Side-chain substitutions in a minibinder against bacterial Cu-Zn superoxide dismutase

The target is a bacterial Cu-Zn superoxide dismutase.

Target sequence: MKKLPVIFTSFILSISTSYAAEVIAKIYTTDGSHQLLGQVVFKDTEYGLLISPDLKDLPPGPHGLHLHQHPDCGDKGMEAGGHFDPQKTGTHRGPYGQGHLGDLPVLYVNKNGTANTITLAPRLKTSNLQNMSVMIHAGGDNYSDNPELGGGGARIACGVINKD

Starting binder sequence: QEEEQEEEDLELLMYIFITLYKKYKKYKKKGDSEEDAQAVAGLKQQMKNILRIILFVLKKRLQ

Structure prediction before any mutation:
């Protein structure tokens, strides 16, 4: 008989488990200030891509979070292009559907402006992230095409993933 | 080795599930906005996905 151990605080960071390489995206505002908001850490697991945000100074609530196809956050995020969609599905269906591969679990921002909720994207690995951008949108994401692209709207923060 | 990795994976998955569940409860309390309702729906999908993986790992161990 095995009890479920409660290792909720330290397990993720200090464990000797040998998951694959970590990818870190530093996240900046897309306005002219280029304020550093923190980082998102991506890590391989057998069950998908572990996403660990460590961000601050964001508006509270849910925000659309997506991989965009170009490693360029310029022009208020517009140089990043569209959501990563290598299979050319043309649809926005969230992290568990069969749409854009770059559609990630929503980023949850606490009332104090921090984001630290760990999520898992089952269709991705760190190898999928090279030469892309991570985009945080003003609105949320209902994982559908209605409203357009799940409702995220404006691109408010962005980070480049570049491992050339 | 493989048993040790499965135990570590299960612990991680349970941690993620519990964390998402706590967030779900916070958004579900009354005074919900349209944003809160969207967050609840998204959290339900995430918890369902994590739970499915947990059950798969547990089923493997019972064999």
């Amino acid at each position: 008989m095995k009890k479920l151990p409660v290792i909720f605080t330290s397990f993720i960071l200090s464990i000797s488990t040998s998951y694959a390489a970590e990818v870190i995206a530093k996240i900046y505002t897309t306005d002219g200030s280029h304020q550093l908001l923190g980082q998102v850490v991506f890590k391989d697991t057998e069950y998908g891509l572990l996403i660990s945000p460590d961000l601050k100074d964001l508006p509270p609530g849910p925000h659309g979070l997506h991989l965009h196809q170009h490693p360029d956050c310029g022009d208020k995020g517009m140089e990043a292009g569209g959501h990563f969609d290598p299979q050319k599905t043309g649809t926005h269906r969230g992290p568990y559907g069969q749409g854009h591969l770059g559609d990630l679990p929503v980023l949850y921002v606490n009332k104090n402006g921090t984001a630290n909720t760990i999520t898992l994207a089952p269709r991705l690995k760190t190898s999928n992230l090279q030469n892309m951008s991570v985009m945080i949108h003003a609105g949320g994401d209902n994982y559908s095409d209605n409203p357009e692209l799940g409702g995220g709207g404006a691109r408010i923060a962005c980070g480049v993933i570049n491992k050339d | 080795q493989e048993e040790e990795q499965e135990e570590e994976d299960l612990e991680l998955l349970m941690y993620i599930f519990i964390t998402l569940y706590k967030k779900y409860k916070k958004y579900k309390k009354k005074g919900d906005s349209e944003e809160d309702a969207q967050a609840v729906a998204g959290l339900k999908q995430q918890m369902k996905n994590i739970l499915r993986i947990i059950l798969f790992v547990l089923k493997k161990r019972l064999q």

All structures and binding changes described here come from computational prediction, and none has been measured.

In round 1, putting leucine in place of the binder's Glu8 should make binding weaker. Glu8, in the first helix, lies against target Phe11. Leucine might seem a natural partner for that ring, but the variant has no reliable modelled pose, so the cause is unclear. The starting design remains the parent, the best design so far.

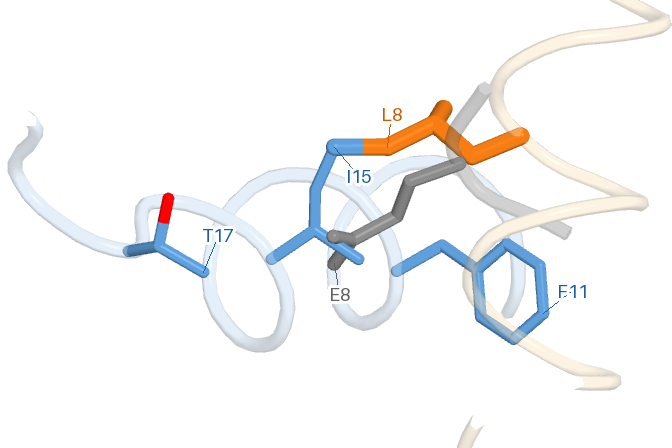
Leucine in place of Glu8 near target Phe11, Ile15 and Thr17, with the old side chain gray, the new one orange and target residues blue. The close-ups each come from a single predicted structure, whose polar contacts are dashed; the text counts only contacts that most of the models share.

If phenylalanine in place of Gln5 is tested in round 2, it should come out far behind the parent. Gln5 has no stable contact with the target, and the variant cannot be placed with confidence. No lost contact explains the result, and the substitution is dropped.

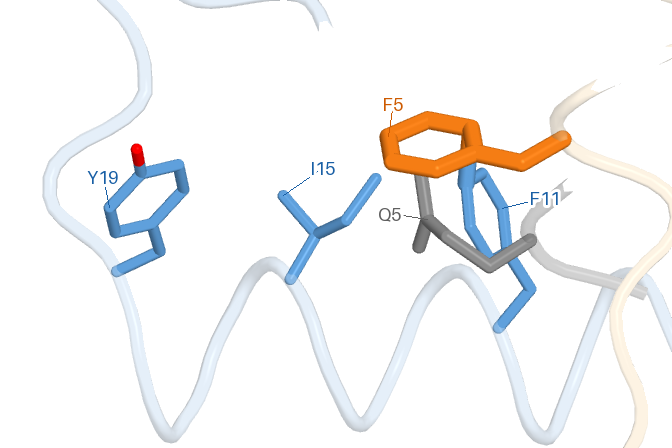
Phenylalanine in place of Gln5, near target Phe11, Ile15 and Tyr19.

In round 3, with threonine in place of Gly42, predicted affinity increases. This glycine in the second helix only grazes target Tyr108 and Tyr143. Threonine packs against target Val106 and Tyr143 and hydrogen-bonds to Tyr108, although binder Tyr27 loses its contact with Tyr108. A small side chain bearing both a methyl and a hydroxyl probably suits this partly polar gap. The variant becomes the parent.

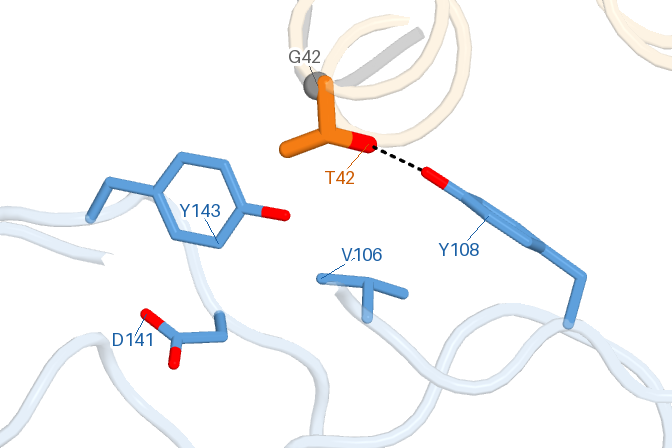
Threonine in place of Gly42, with target Val106, Tyr108, Asp141 and Tyr143.

Round 4 combines glutamate in place of Lys26 with lysine in place of Phe56, and the pair is expected to strengthen the complex. Neither position holds a steady target contact before or after, while binder Lys23 stops packing on target Thr117 and binder Gln46 stops packing on Tyr108. The contacts do not explain the gain, and neither substitution can be credited alone. Both are carried forward.

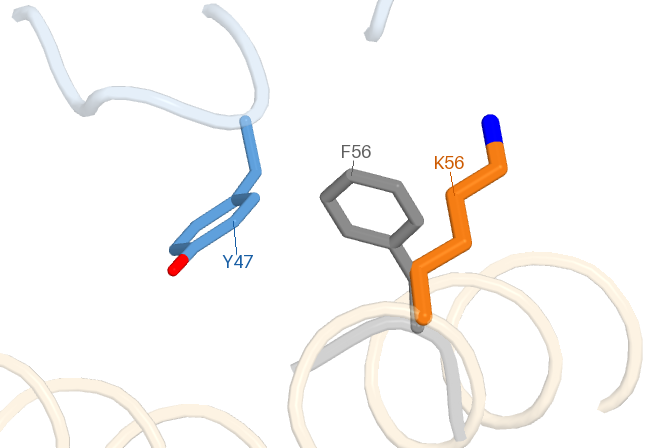
Lysine in place of Phe56, near target Tyr47.

The round 5 variant, with isoleucine in place of Leu20 and asparagine in place of Lys23, behaves in the model as a severely compromised binder. Position 20 loses its faint contact with target residues 117 to 119. Lys23 packs on target Tyr108 and hydrogen-bonds to Asn110, whereas the shorter asparagine only bonds to Thr117. Binder Gln46 also loses contact with target Thr119. Lost reach at position 23 is a plausible cause, though the pairing leaves this open. The parent stays.

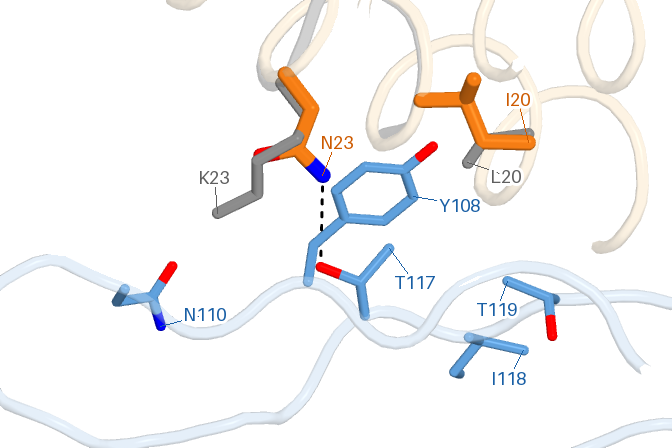
Asparagine in place of Lys23 and isoleucine in place of Leu20, with target Tyr108, Asn110, Thr117, Ile118 and Thr119.

When glutamate is put in place of Leu43 in round 6, predicted affinity falls sharply. Leu43 packs against target Tyr108, and without it no dependable pose emerges. The likely difficulty is that a carboxylate is costly to shield from water against an aromatic ring. Leucine is retained.

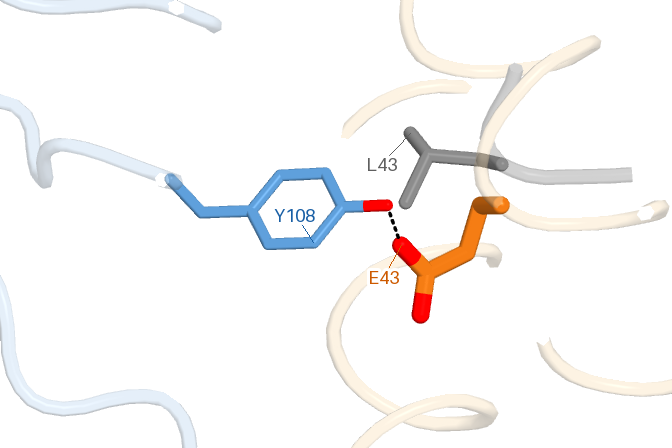
Glutamate in place of Leu43, beside target Tyr108.

In round 7, methionine in place of Gln46 should make little difference to binding. Gln46 packs on target Tyr96 and Thr119 and hydrogen-bonds to Tyr108. Methionine gives up the bond but packs against all three, as well as Pro105 and Val106. Broader nonpolar contact appears to offset the lost polar one, and the parent is unchanged.

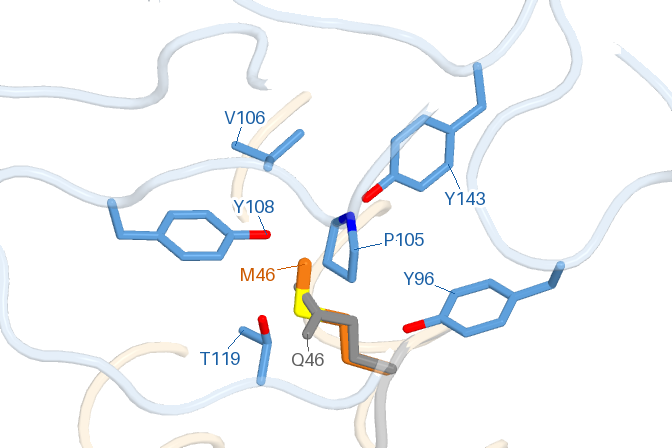
Methionine in place of Gln46, among target Tyr96, Pro105, Val106, Tyr108, Thr119 and Tyr143.

If methionine in place of Tyr15 and lysine in place of Leu43 are tested together in round 8, they should finish well behind the parent. Tyr15 only brushes target Ile118, while Leu43 rests on Tyr108. The variant's pose is uncertain. Taken with round 6, this suggests that position 43 tolerates neither charge, although the methionine may contribute. Neither is kept.

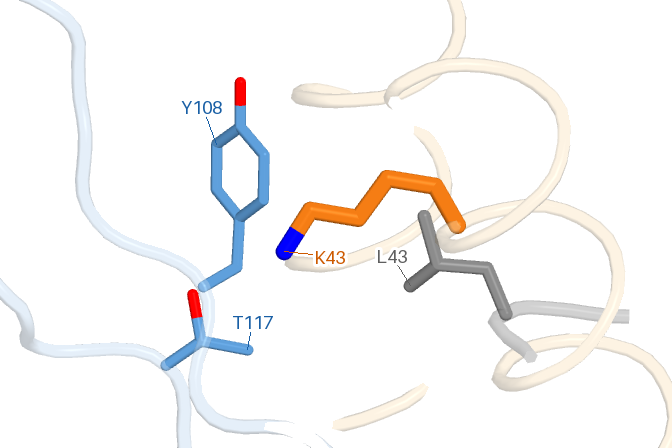
Lysine in place of Leu43, near target Tyr108 and Thr117.

In round 9, as a result of proline in place of Ile16 and glutamate in place of Leu43, computed affinity decreases steeply. The original residues pack on target Ile118 and Tyr108, respectively, and the variant has no trustworthy pose. Proline tends to break helices, but this glutamate is already very damaging alone, so the proline's share is unknown. Both are discarded.

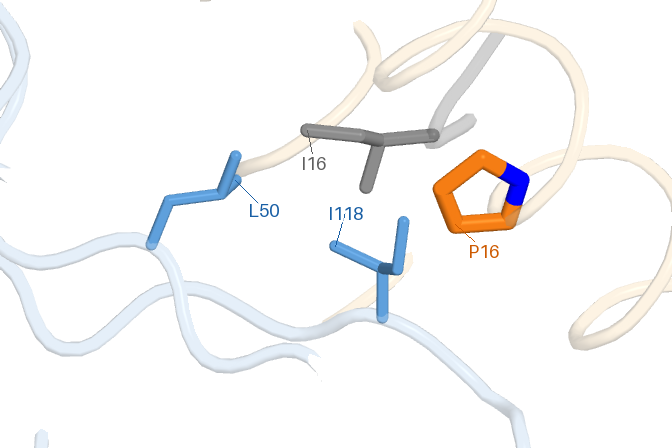
Proline in place of Ile16, near target Leu50 and Ile118.

In round 10, isoleucine in place of Leu20 with leucine in place of Lys30 is expected to leave the complex about as strong as before. Position 20 still skims target residues 117 to 119, and position 30 still skims Lys111. Elsewhere, binder Gln46 and Ile50 cease packing on target Thr119 and Leu120. The parent stands, and the tolerance of isoleucine here points toward Asn23 as the problem in round 5, without proving it.

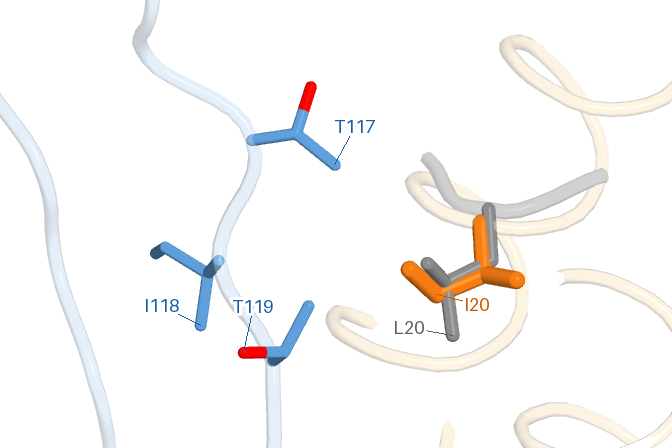
Isoleucine in place of Leu20, beside target Thr117, Ile118 and Thr119.

The round 11 variant, with lysine in place of Gln46, is modelled as a much poorer binder. Glutamine sits against target Tyr96 and Thr119 and bonds to Tyr108, but the lysine variant yields no convincing pose. Since methionine is tolerated without that bond, the positive charge is the likelier fault. The substitution is set aside.

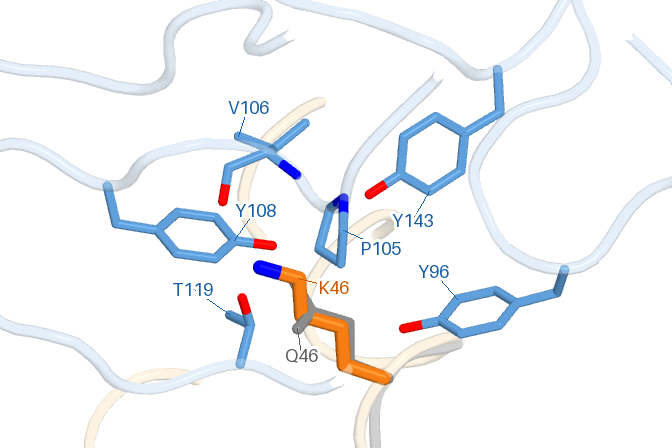
Lysine in place of Gln46, overlaid on the parent's pose, with target Tyr96, Pro105, Val106, Tyr108, Thr119 and Tyr143.

When round 12 puts asparagine in place of Asp9 and glycine in place of Lys30, predicted affinity holds. Binder Asp9 packs on and hydrogen-bonds to target Tyr47, but lies near the like charge of target Glu46. Asparagine keeps the Tyr47 contacts and bonds to that glutamate. Glycine loses the faint touch on target Lys111, and binder Tyr15 now packs on target Ile118. Removing the apparent repulsion brings no net gain in this pair, so the parent remains.

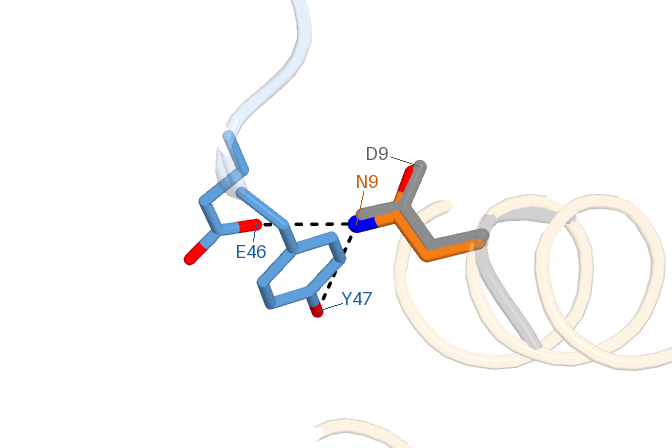
Asparagine in place of Asp9, with target Glu46 and Tyr47.

In round 13, putting glutamate in place of Gln46 should make binding tighter. Glutamine hydrogen-bonds only to target Tyr108, whereas glutamate bonds to and packs against Tyr96, Tyr108 and Tyr143, giving up the Thr119 contact. The backbone of binder Leu43 also gains a bond to Tyr108. Tyrosine hydroxyls are good donors to a carboxylate, which may explain why glutamate outperforms neutral glutamine and methionine here while lysine fares badly. This variant becomes the parent.

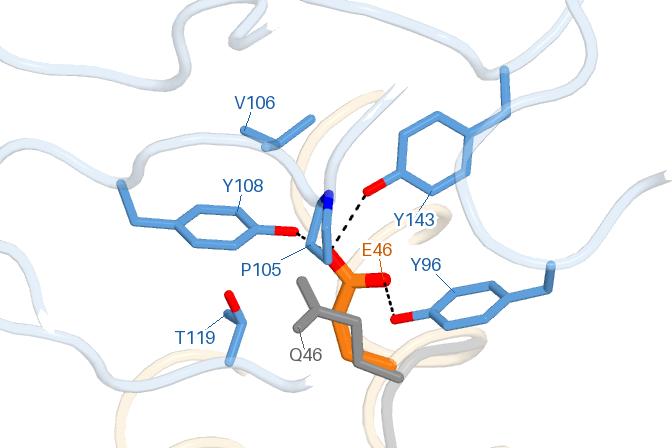
Glutamate in place of Gln46, among target Tyr96, Pro105, Val106, Tyr108, Thr119 and Tyr143.

If glutamate in place of Asp9 is tested in round 14, it should come out level with the parent. The longer side chain preserves the packing and hydrogen bond with target Tyr47 and remains near target Glu46. The chemistry is essentially the same, and aspartate stays.

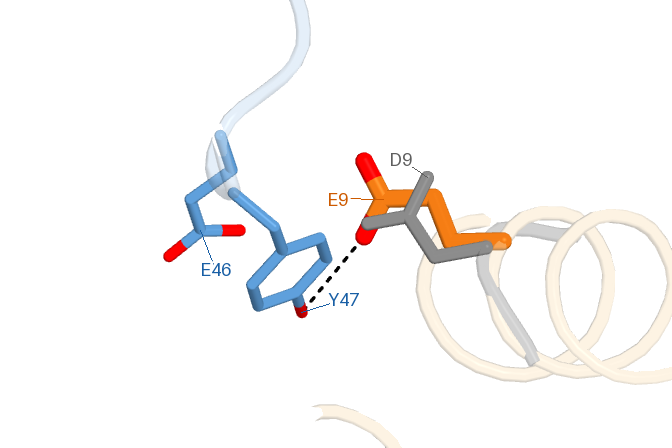
Glutamate in place of Asp9, with target Glu46 and Tyr47.

In round 15, with glutamate in place of Asp9 and methionine in place of Ile50, computed affinity holds. Position 9 now loses its contacts with target Tyr47 while staying near target Glu46, and either residue at position 50 only grazes target Leu120. The lost contacts seem to contribute little. The pair is not adopted.

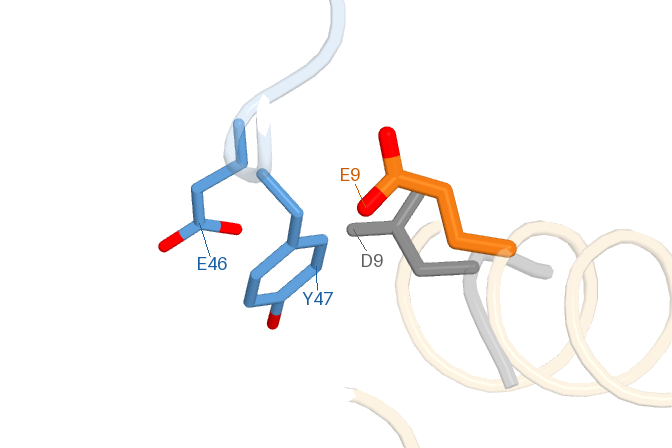
Glutamate in place of Asp9 in the double variant, with target Glu46 and Tyr47.

In round 16, methionine alone in place of Ile50 is expected to leave binding essentially unchanged. Like isoleucine, it makes only marginal contact with target Leu120, so its extra reach apparently finds nothing more to grip. The parent is kept.

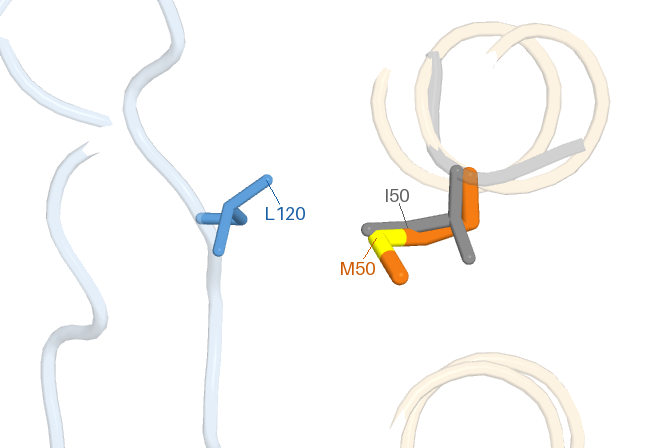
Methionine in place of Ile50, beside target Leu120.

The best design overall is the round 13 variant, carrying Glu26, Thr42, Glu46 and Lys56. It has a confidently modelled interface and is predicted to bind far better than the starting design.

Final binder sequence: QEEEQEEEDLELLMYIFITLYKKYKEYKKKGDSEEDAQAVATLKQEMKNILRIILKVLKKRLQ

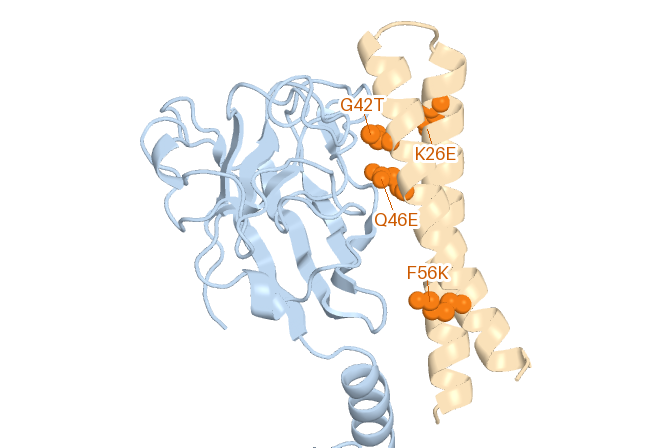
The final complex, with the target pale blue, the binder pale orange and side chains that differ from the start as orange spheres.

The predictions favor a binder whose second helix engages the target's loop tyrosines, Tyr96, Tyr108 and Tyr143. They favor a small hydroxyl-bearing side chain at binder position 42, a nonpolar leucine at 43 and a carboxylate at 46 that accepts bonds from all three tyrosines. On the first helix, the long Lys23, reaching target Tyr108 and Asn110, appears worth keeping. Binder Glu26 and Lys56 are favored as a pair, for reasons the contacts do not reveal.

Around this core, binder Gln38 meets target residues 140 to 142, Ile16 meets Ile118, and Leu13, Ile53 and Val57 meet Tyr47, although none is tested alone. Binder positions 9, 30 and 50 appear tolerant of the substitutions tried. The predictions argue against charge at position 43, positive charge at 46, and the hydrophobic replacements tried at 5 and 8. Proline within the first helix is best avoided on general structural grounds.